The surface this nanobody covered was a largely helical patch on a DUF424 domain-containing protein from an uncultured archaeon, with a run of glutamates on one side and small or oily side chains on the other. All structures were computed, and each outcome reflects how a prediction model rated the interface, with nothing measured.

Target: MNKSISRIRCRLHQQGPERVLAAADEDALGKKHAGGGRVLDLAKFAAFYGEETVDEEELEARFAECSSANLVGERAVGVALKMGLAAESQVVRIGEVPHLQLYRPAP

Starting nanobody: DVQLQASGGGSVQAGGSLRLSCVASQNISNIPYIGWYRQVPGSQRERVALILGDLKKYAGSVEGRFTISRDNAKNSIYLQMNNLKPEDSAVYYCRAYLGRFYWGQGTQVTVSS

Backbone model:
């Protein structure tokens, strides 16, 4: 297989009635991203995105389980854009990495 | 866990229509992710239609010809297939996500030219 299915780290957090889906491209983790006066420290905060990997279809399905989502990376953010859950104008780039926060992604 | 049973397959001439049904063992109002997939022998299963909450998505090859819908009162998901082509011949499966993916048994659709 010369190109694997996109690898995305994914973790669902339960905070009372709120369910926050954290998903990030593996290649964005373990790094500090900075640009435009913003910092996203994924070396320090990698645990927020968990250890479990999912493919794109599974990430799509996980949107149904959360009340909000925090997405980082071209692959993870791309899933949300392809599904029509957000517009490109909602994506914030921090250094080279796109970041997207969604609220109620599957009504 | 979720048990799924697809039905409604059959043989039809090109240009015809079929409606597939998928009945779930749990209340489908609690299952926000349900899709229809198809497989020809020797190929991987491909998704042809999806419901995610209120969102519906279709494969490009079936856009405008297939319609996915749900009927919560009948606990059923449907795939209305219009203007069928020989390329649509496959075993059709429904698939749901509730904490994990579940596959239904397939139903054969055969479209003759």
């Amino acid at each position: 297989m010369n190109k694997s299915i996109s690898r995305i780290r994914c973790r669902l957090h339960q905070q009372g009635p709120e369910r926050v889906l954290a998903a990030a491209d593996e290649d964005a983790l373990g790094k500090k991203h900075a640009g435009g006066g913003r910092v996203l420290d994924l070396a320090k905060f990698a645990a927020f995105y968990g250890e479990e990997t999912v493919d794109e279809e599974e990430l799509e399905a996980r949107f149904a389980e959360c009340s909000s989502a925090n997405l980082v990376g071209e692959r993870a953010v791309g899933v949300a854009l392809k599904m029509g859950l957000a517009a490109e104008s909602q994506v914030v780039r921090i250094g080279e990495v796109p970041h997207l926060q969604l609220y109620r992604p599957a009504p | 866990d979720v048990q799924l049973q697809a039905s409604g397959g059959g043989s039809v001439q090109a240009g015809g229509s079929l409606r597939l049904s998928c009945v779930a063992s749990q209340n489908i109002s609690n299952i926000p992710y349900i899709g229809w997939y198809r497989q020809v022998p020797g190929s991987q299963r491909e998704r042809v239609a999806l419901i995610l909450g209120d969102l519906k998505k279709y494969a490009g090859s079936v856009e405008g010809r297939f319609t996915i819908s749900r009927d919560n009162a009948k606990n059923s998901i449907y795939l209305q297939m219009n203007n069928l082509k020989p390329e649509d011949s496959a075993v059709y499966y429904c698939r749901a996500y509730l904490g994990r993916f579940y596959w239904g048994q397939g139903t054969q659709v055969t479209v003759s030219s």

Residues are numbered sequentially along each chain, not by an antibody scheme. Every replacement was made in the binder, on the running best.

## Candidate 1: positions 95 and 99

R95→K and G99→F came together in CDR3. R95 had formed a salt bridge with target E57, while G99 grazed E65. The candidate ranked far lower, with no reliable pose. Lysine's shorter reach or phenylalanine's bulk could have been responsible.

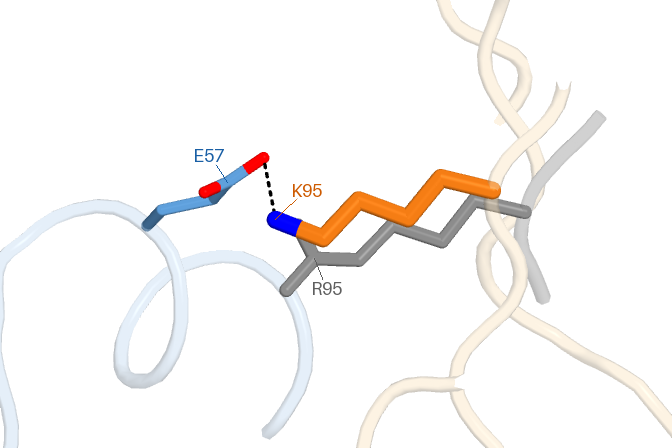
R95→K beside target E57, with the old side chain gray, the new one orange and target residues blue. Here and below, any dashes link polar atoms that lie close in one sampled model; the text counts only contacts that most of the models share.

## Candidate 2: position 95

R95→H changed only the partner of target E57. It was predicted to be severely damaging, and the model could not place the binder confidently. Histidine is short and mostly uncharged, so it probably could not sustain the salt bridge.

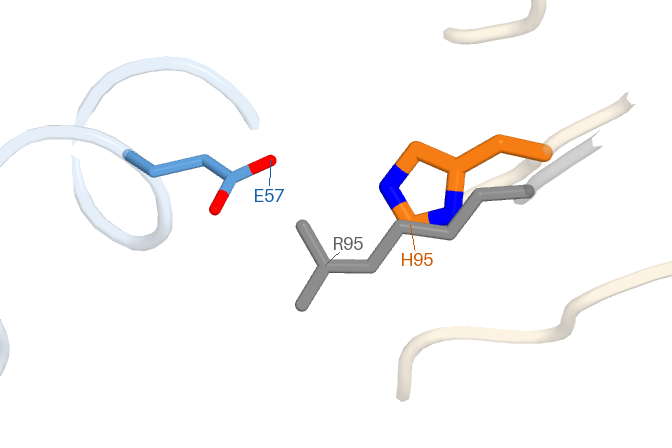
R95→H beside target E57.

## Candidate 3: positions 97 and 101

Y97→V and F101→I removed CDR3 aromatics. Y97 had packed against target A61 and E65 and hydrogen-bonded to R62; F101 had rested on E57, E58 and A61. The ranking fell steeply, leaving no dependable pose. Smaller, branched side chains may have covered the helix poorly.

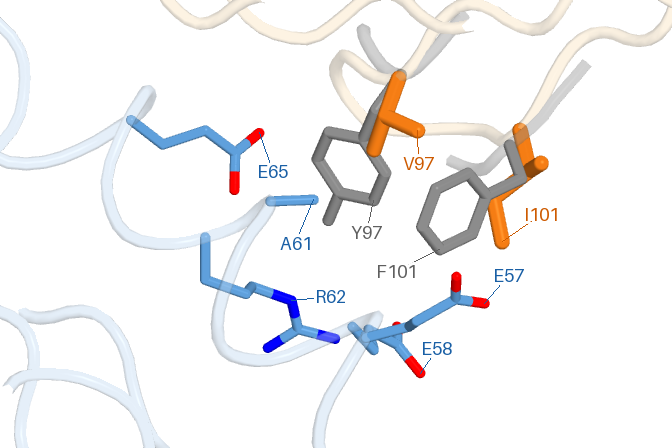
Y97→V and F101→I laid onto the earlier pose, with target E57, E58, A61, R62 and E65.

## Candidate 4: position 32

In CDR1, P32→Y replaced a proline lying against target A64. This ranked far lower, and the binding arrangement became uncertain. Tyrosine may have been too large for the space.

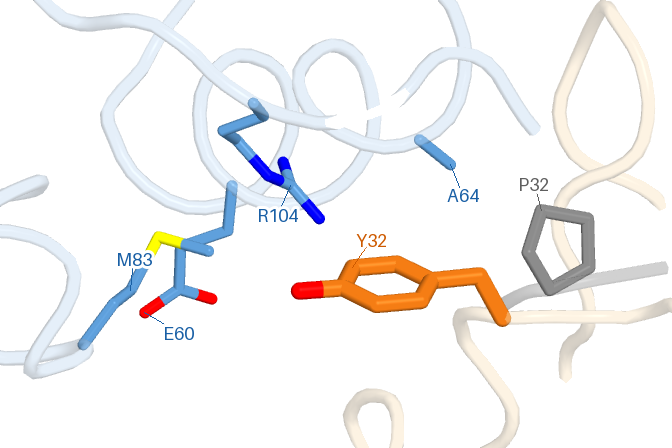
P32→Y with target E60, A64, M83 and R104.

## Candidate 5: positions 33 and 95

Y33→E replaced a CDR1 ring packed on target E60 and A61, and R95→E reversed the charge facing E57. The pair was predicted to be very damaging. No convincing complex emerged, plausibly because the new glutamates repelled the target's own.

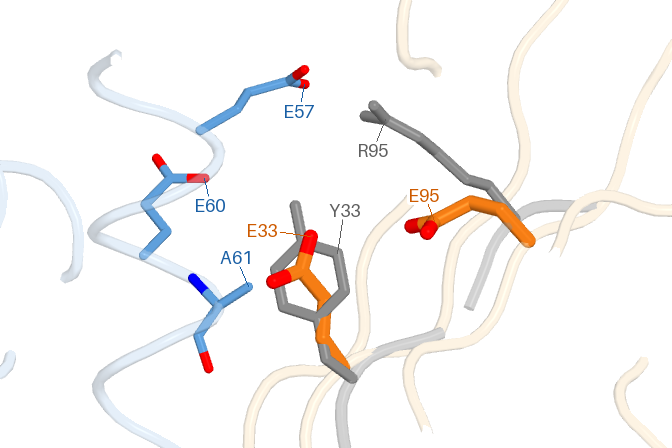
Y33→E and R95→E laid onto the earlier pose, with target E57, E60 and A61.

## Candidate 6: positions 33 and 97

Y33→T and Y97→R exchanged the tyrosines covering target E60, A61, R62 and E65. The candidate ranked much lower and lacked a trustworthy pose. Adding positive charge near the acids apparently could not make up for the lost rings.

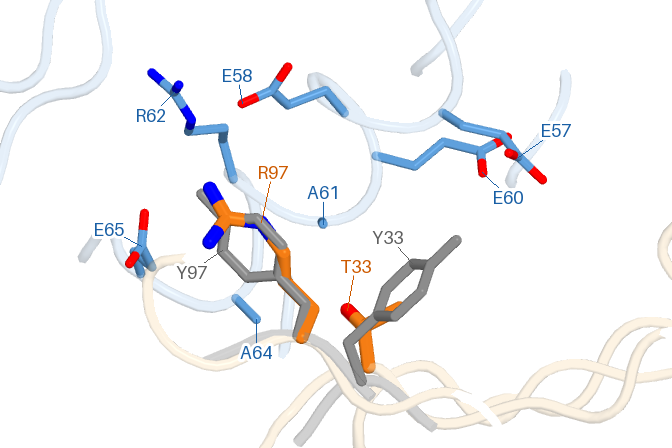
Y33→T and Y97→R laid onto the earlier pose, with target E60, A61, R62 and E65.

## Candidate 7: positions 50 and 54

L50→R and D54→P altered CDR2, where L50 had touched target M83 and D54 had brushed P107. Together they ranked lower. R50 formed a salt bridge with E60 and P54 packed on P107, but binder Y33 lost its packing on E60, L52 left M83, and K57 lost its hydrogen bond to the backbone of target K82. Those losses seemed to outweigh the gains.

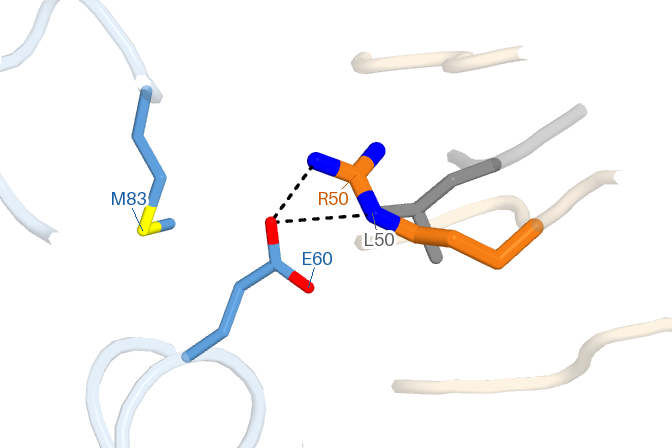
L50→R with target E60 and M83.

## Candidate 8: position 52

L52→F enlarged a CDR2 residue touching target A64 and M83. It ranked higher and became the running best. The ring kept those contacts and reached F63, L85 and A106, probably filling this hydrophobic patch better. Binder Y97 also gained packing on R62, although K57's bond to K82 disappeared.

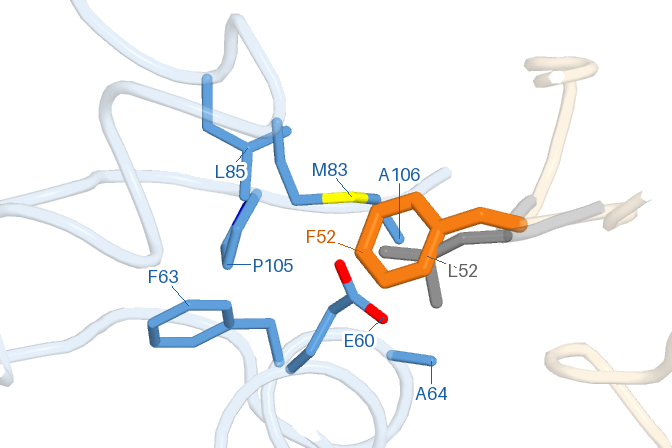
L52→F among target F63, A64, M83, L85 and A106.

## Candidate 9: position 53

G53→F put a ring on a CDR2 glycine that had only skimmed target P107. The ranking stayed about level, and the replacement was not kept. The binder took a different pose, with F53 on target L40, L42 and F45, so this said little about the original site.

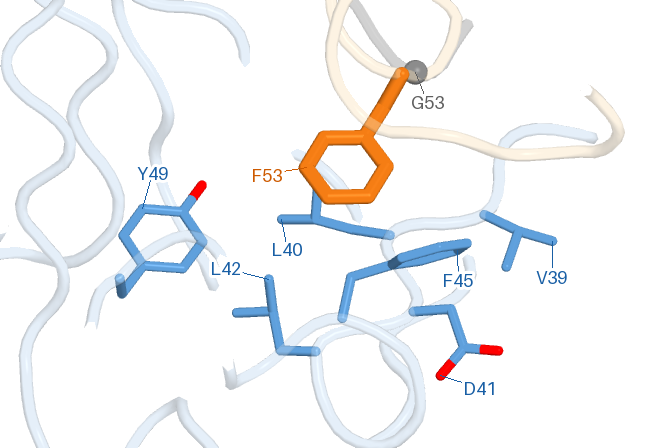
G53→F with the old binder laid onto the new pose, near target L40, L42 and F45.

## Candidate 10: positions 52 and 98

F52→M replaced the ring in the hydrophobic patch around target M83, and L98→R changed a CDR3 residue grazing E65. The combination was predicted to be advantageous, and both were carried forward. M52 touched only A64, M83 and L85, binder L50 regained M83, and R98 still just brushed E65. These contacts did not clearly explain the gain, though arginine's charge may have suited the acidic surroundings.

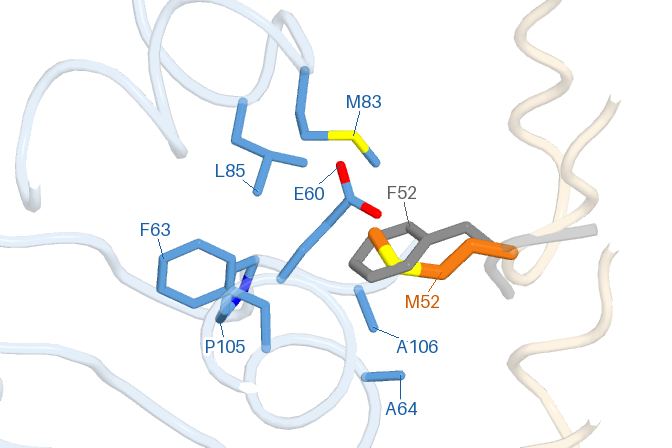
F52→M among target F63, A64, M83, L85 and A106.

## Candidate 11: positions 52 and 95

M52→V shortened the side chain on target A64, M83 and L85, while R95→N removed the charge paired with E57. This ranked far lower, with no settled pose. Losing the salt bridge might alone have sufficed, leaving valine's effect unknown.

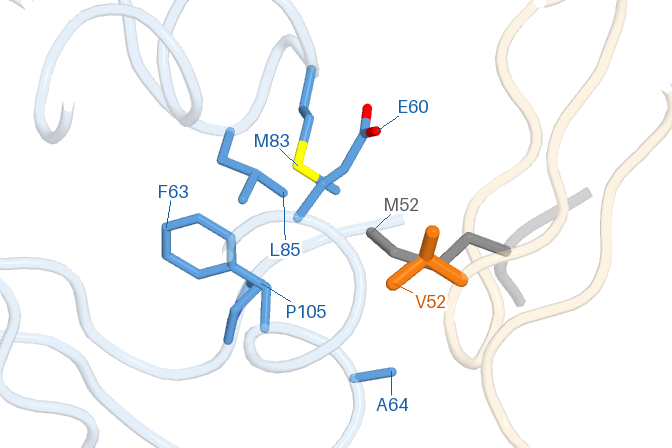
M52→V near target A64, M83 and L85.

## Candidate 12: positions 30 and 52

N30→G changed a CDR1 residue without a steady target contact, and M52→L replaced the methionine on target A64, M83 and L85. The candidate ranked lower. G30 made no lasting contact either, L52 missed L85, and binder Y33 lost a hydrogen bond to E60. Leucine's shorter reach or a looser CDR1 could explain the drop.

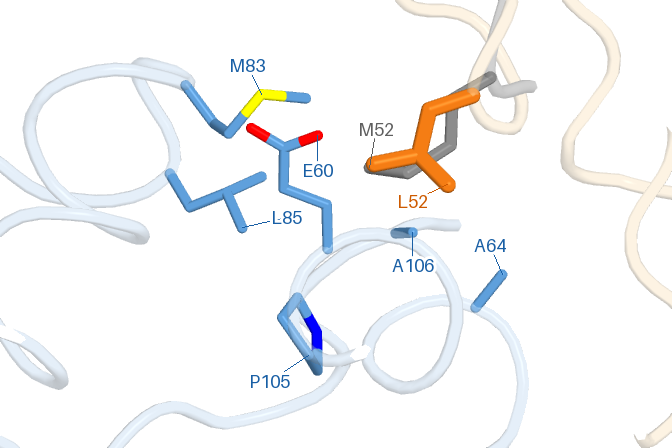
M52→L near target A64, M83 and L85.

## Candidate 13: position 97

Y97→V was now made alone. By this point the tyrosine hydrogen-bonded to target E58 and R62 and packed on both, plus A61 and E65. The replacement was predicted to be severely damaging, yielding no credible pose. Valine offered neither the broad ring nor the hydroxyl, and both probably mattered.

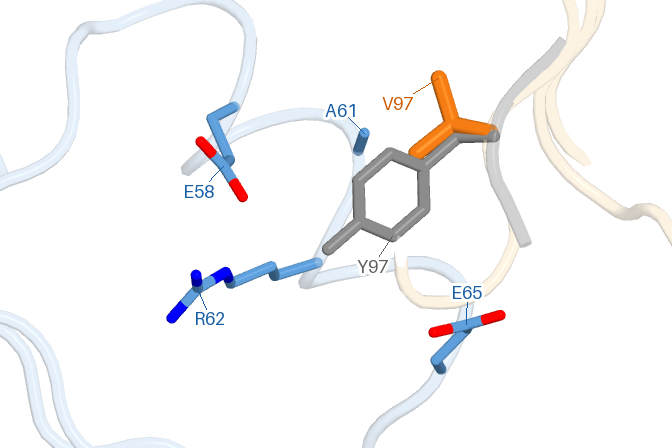
Y97→V laid onto the earlier pose, with target E58, A61, R62 and E65.

## Candidate 14: positions 33 and 55

Y33→A removed a ring that hydrogen-bonded to target E60 and packed on E60 and A61; L55→I reshaped a CDR2 contact with M83. The pair ranked far lower, and the binder's placement became unreliable. Losing tyrosine, the more drastic change, was the likelier cause.

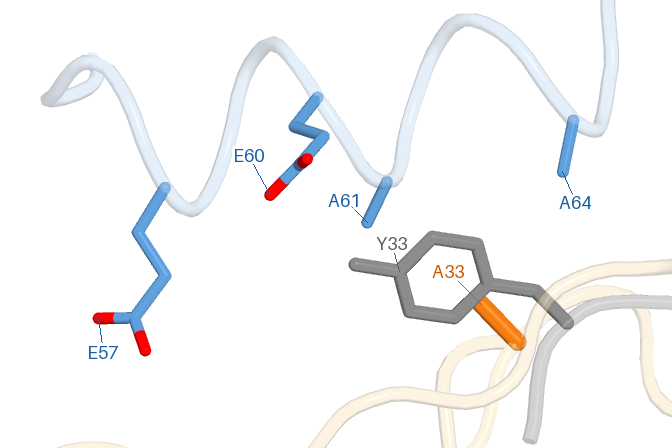
Y33→A with target E57, E60, A61 and A64.

## Candidate 15: positions 97 and 101

Y97→W enlarged the ring bonded to target E58 and R62, and F101→D replaced the one on E57, E58 and A61. The ranking dropped sharply, with no well-defined complex. Aspartate may have been repelled by the glutamates, or tryptophan may have fitted badly.

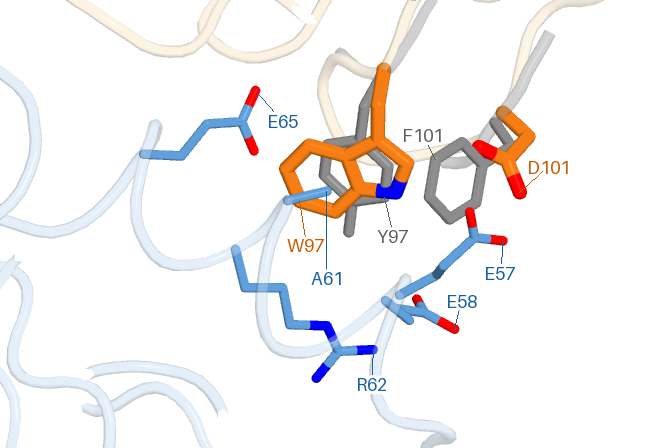
Y97→W and F101→D laid onto the earlier pose, with target E57, E58, A61, R62 and E65.

## Candidate 16: position 53

G53→F returned on the newer running best, where the glycine had no consistent target contact. It was predicted to be tolerated, ranking about the same, and was not retained. F53 packed on target A64, A106 and P107, but this extra contact apparently added little.

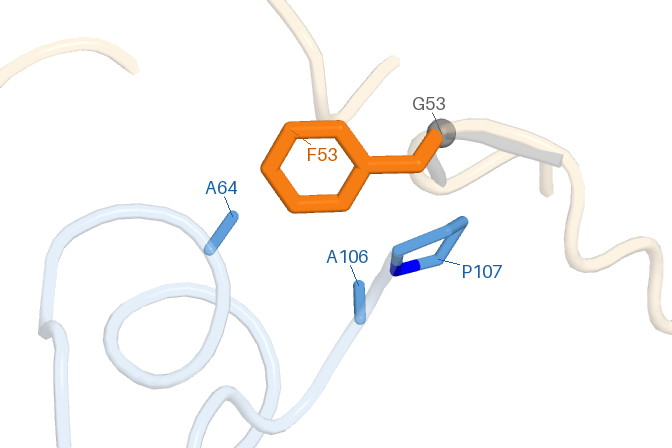
G53→F with target A64, A106 and P107.

## Candidate 17: position 97

Y97→S swapped the ring spanning target E58, A61, R62 and E65 for a small polar side chain. It ranked lower. Serine only grazed A61 and E65, its hydroxyl presumably too close to the backbone to reach tyrosine's partners. The contacts did not explain why it cost less than valine.

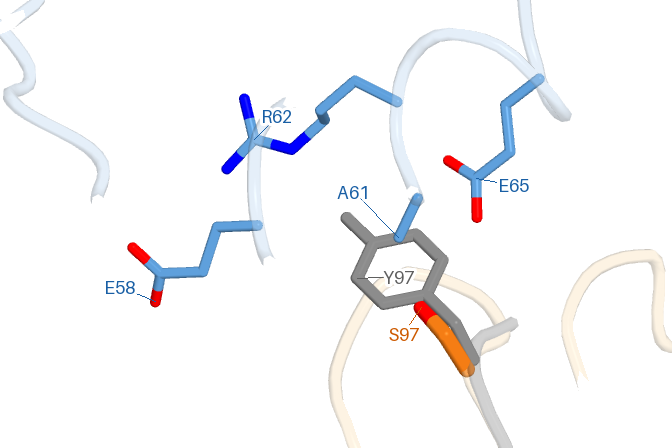
Y97→S with target E58, A61, R62 and E65.

## Candidate 18: positions 32 and 52

P32→N replaced the proline on target A64, and M52→F replaced the methionine on A64, M83 and L85. The candidate ranked higher, and both were kept. N32 still packed on A64 and added a hydrogen bond to its backbone, while F52 also reached F63, P105 and A106. Either gain could have offset the contacts lost between binder L50 and target M83, and between binder D54 and target P107.

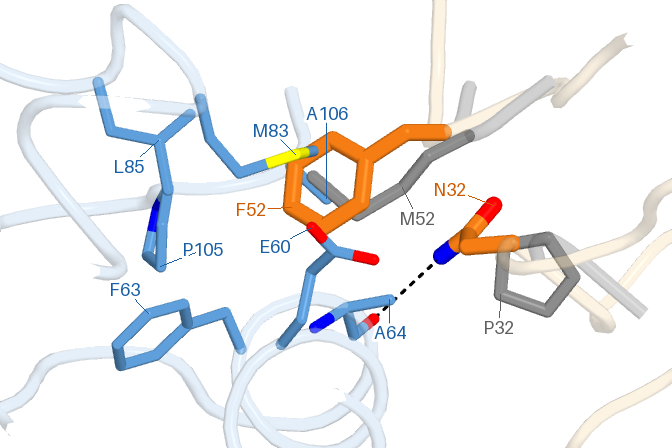
P32→N and M52→F with target F63, A64, M83, L85, P105 and A106.

## The overall best

Candidate 18 ranked far higher than the start, with a confidently predicted interface. Its net replacements were P32→N, L52→F and L98→R.

Final nanobody: DVQLQASGGGSVQAGGSLRLSCVASQNISNINYIGWYRQVPGSQRERVALIFGDLKKYAGSVEGRFTISRDNAKNSIYLQMNNLKPEDSAVYYCRAYRGRFYWGQGTQVTVSS

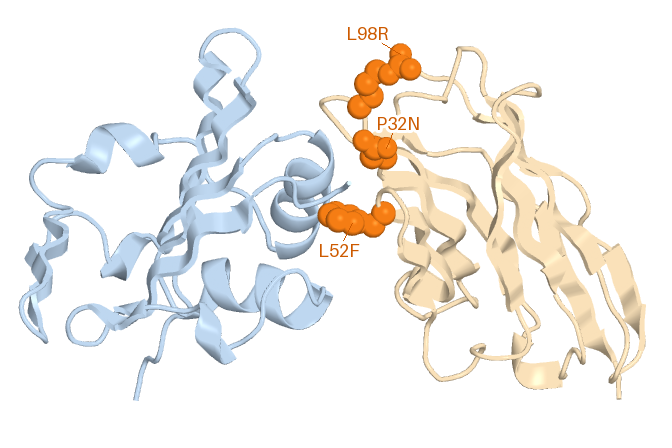
The final complex, with the target pale blue, the binder pale orange and side chains differing from the start as orange spheres.

## What this target wants

The predictions favored arginine at binder position 95, facing target E57, and tyrosine at 97, bridging E58 and R62. Binder Y33 and F101 also covered this helix, though neither was replaced alone. Framework Y37 hydrogen-bonded to E57 and R47 paired with E57 and E60, but neither was varied.

At the hydrophobic patch around target M83 and L85, the model preferred a large nonpolar residue at binder position 52: phenylalanine beat leucine directly, and methionine also served in one combination. The top design had compact asparagine at 32 and arginine at 98, although their individual contributions were never isolated.

The predictions argued against tyrosine at 32, losing the arginine at 95, shrinking the aromatics on the helix, and placing acids opposite the target's glutamates. New contacts were not enough in themselves, as phenylalanine at 53 brought no predicted gain.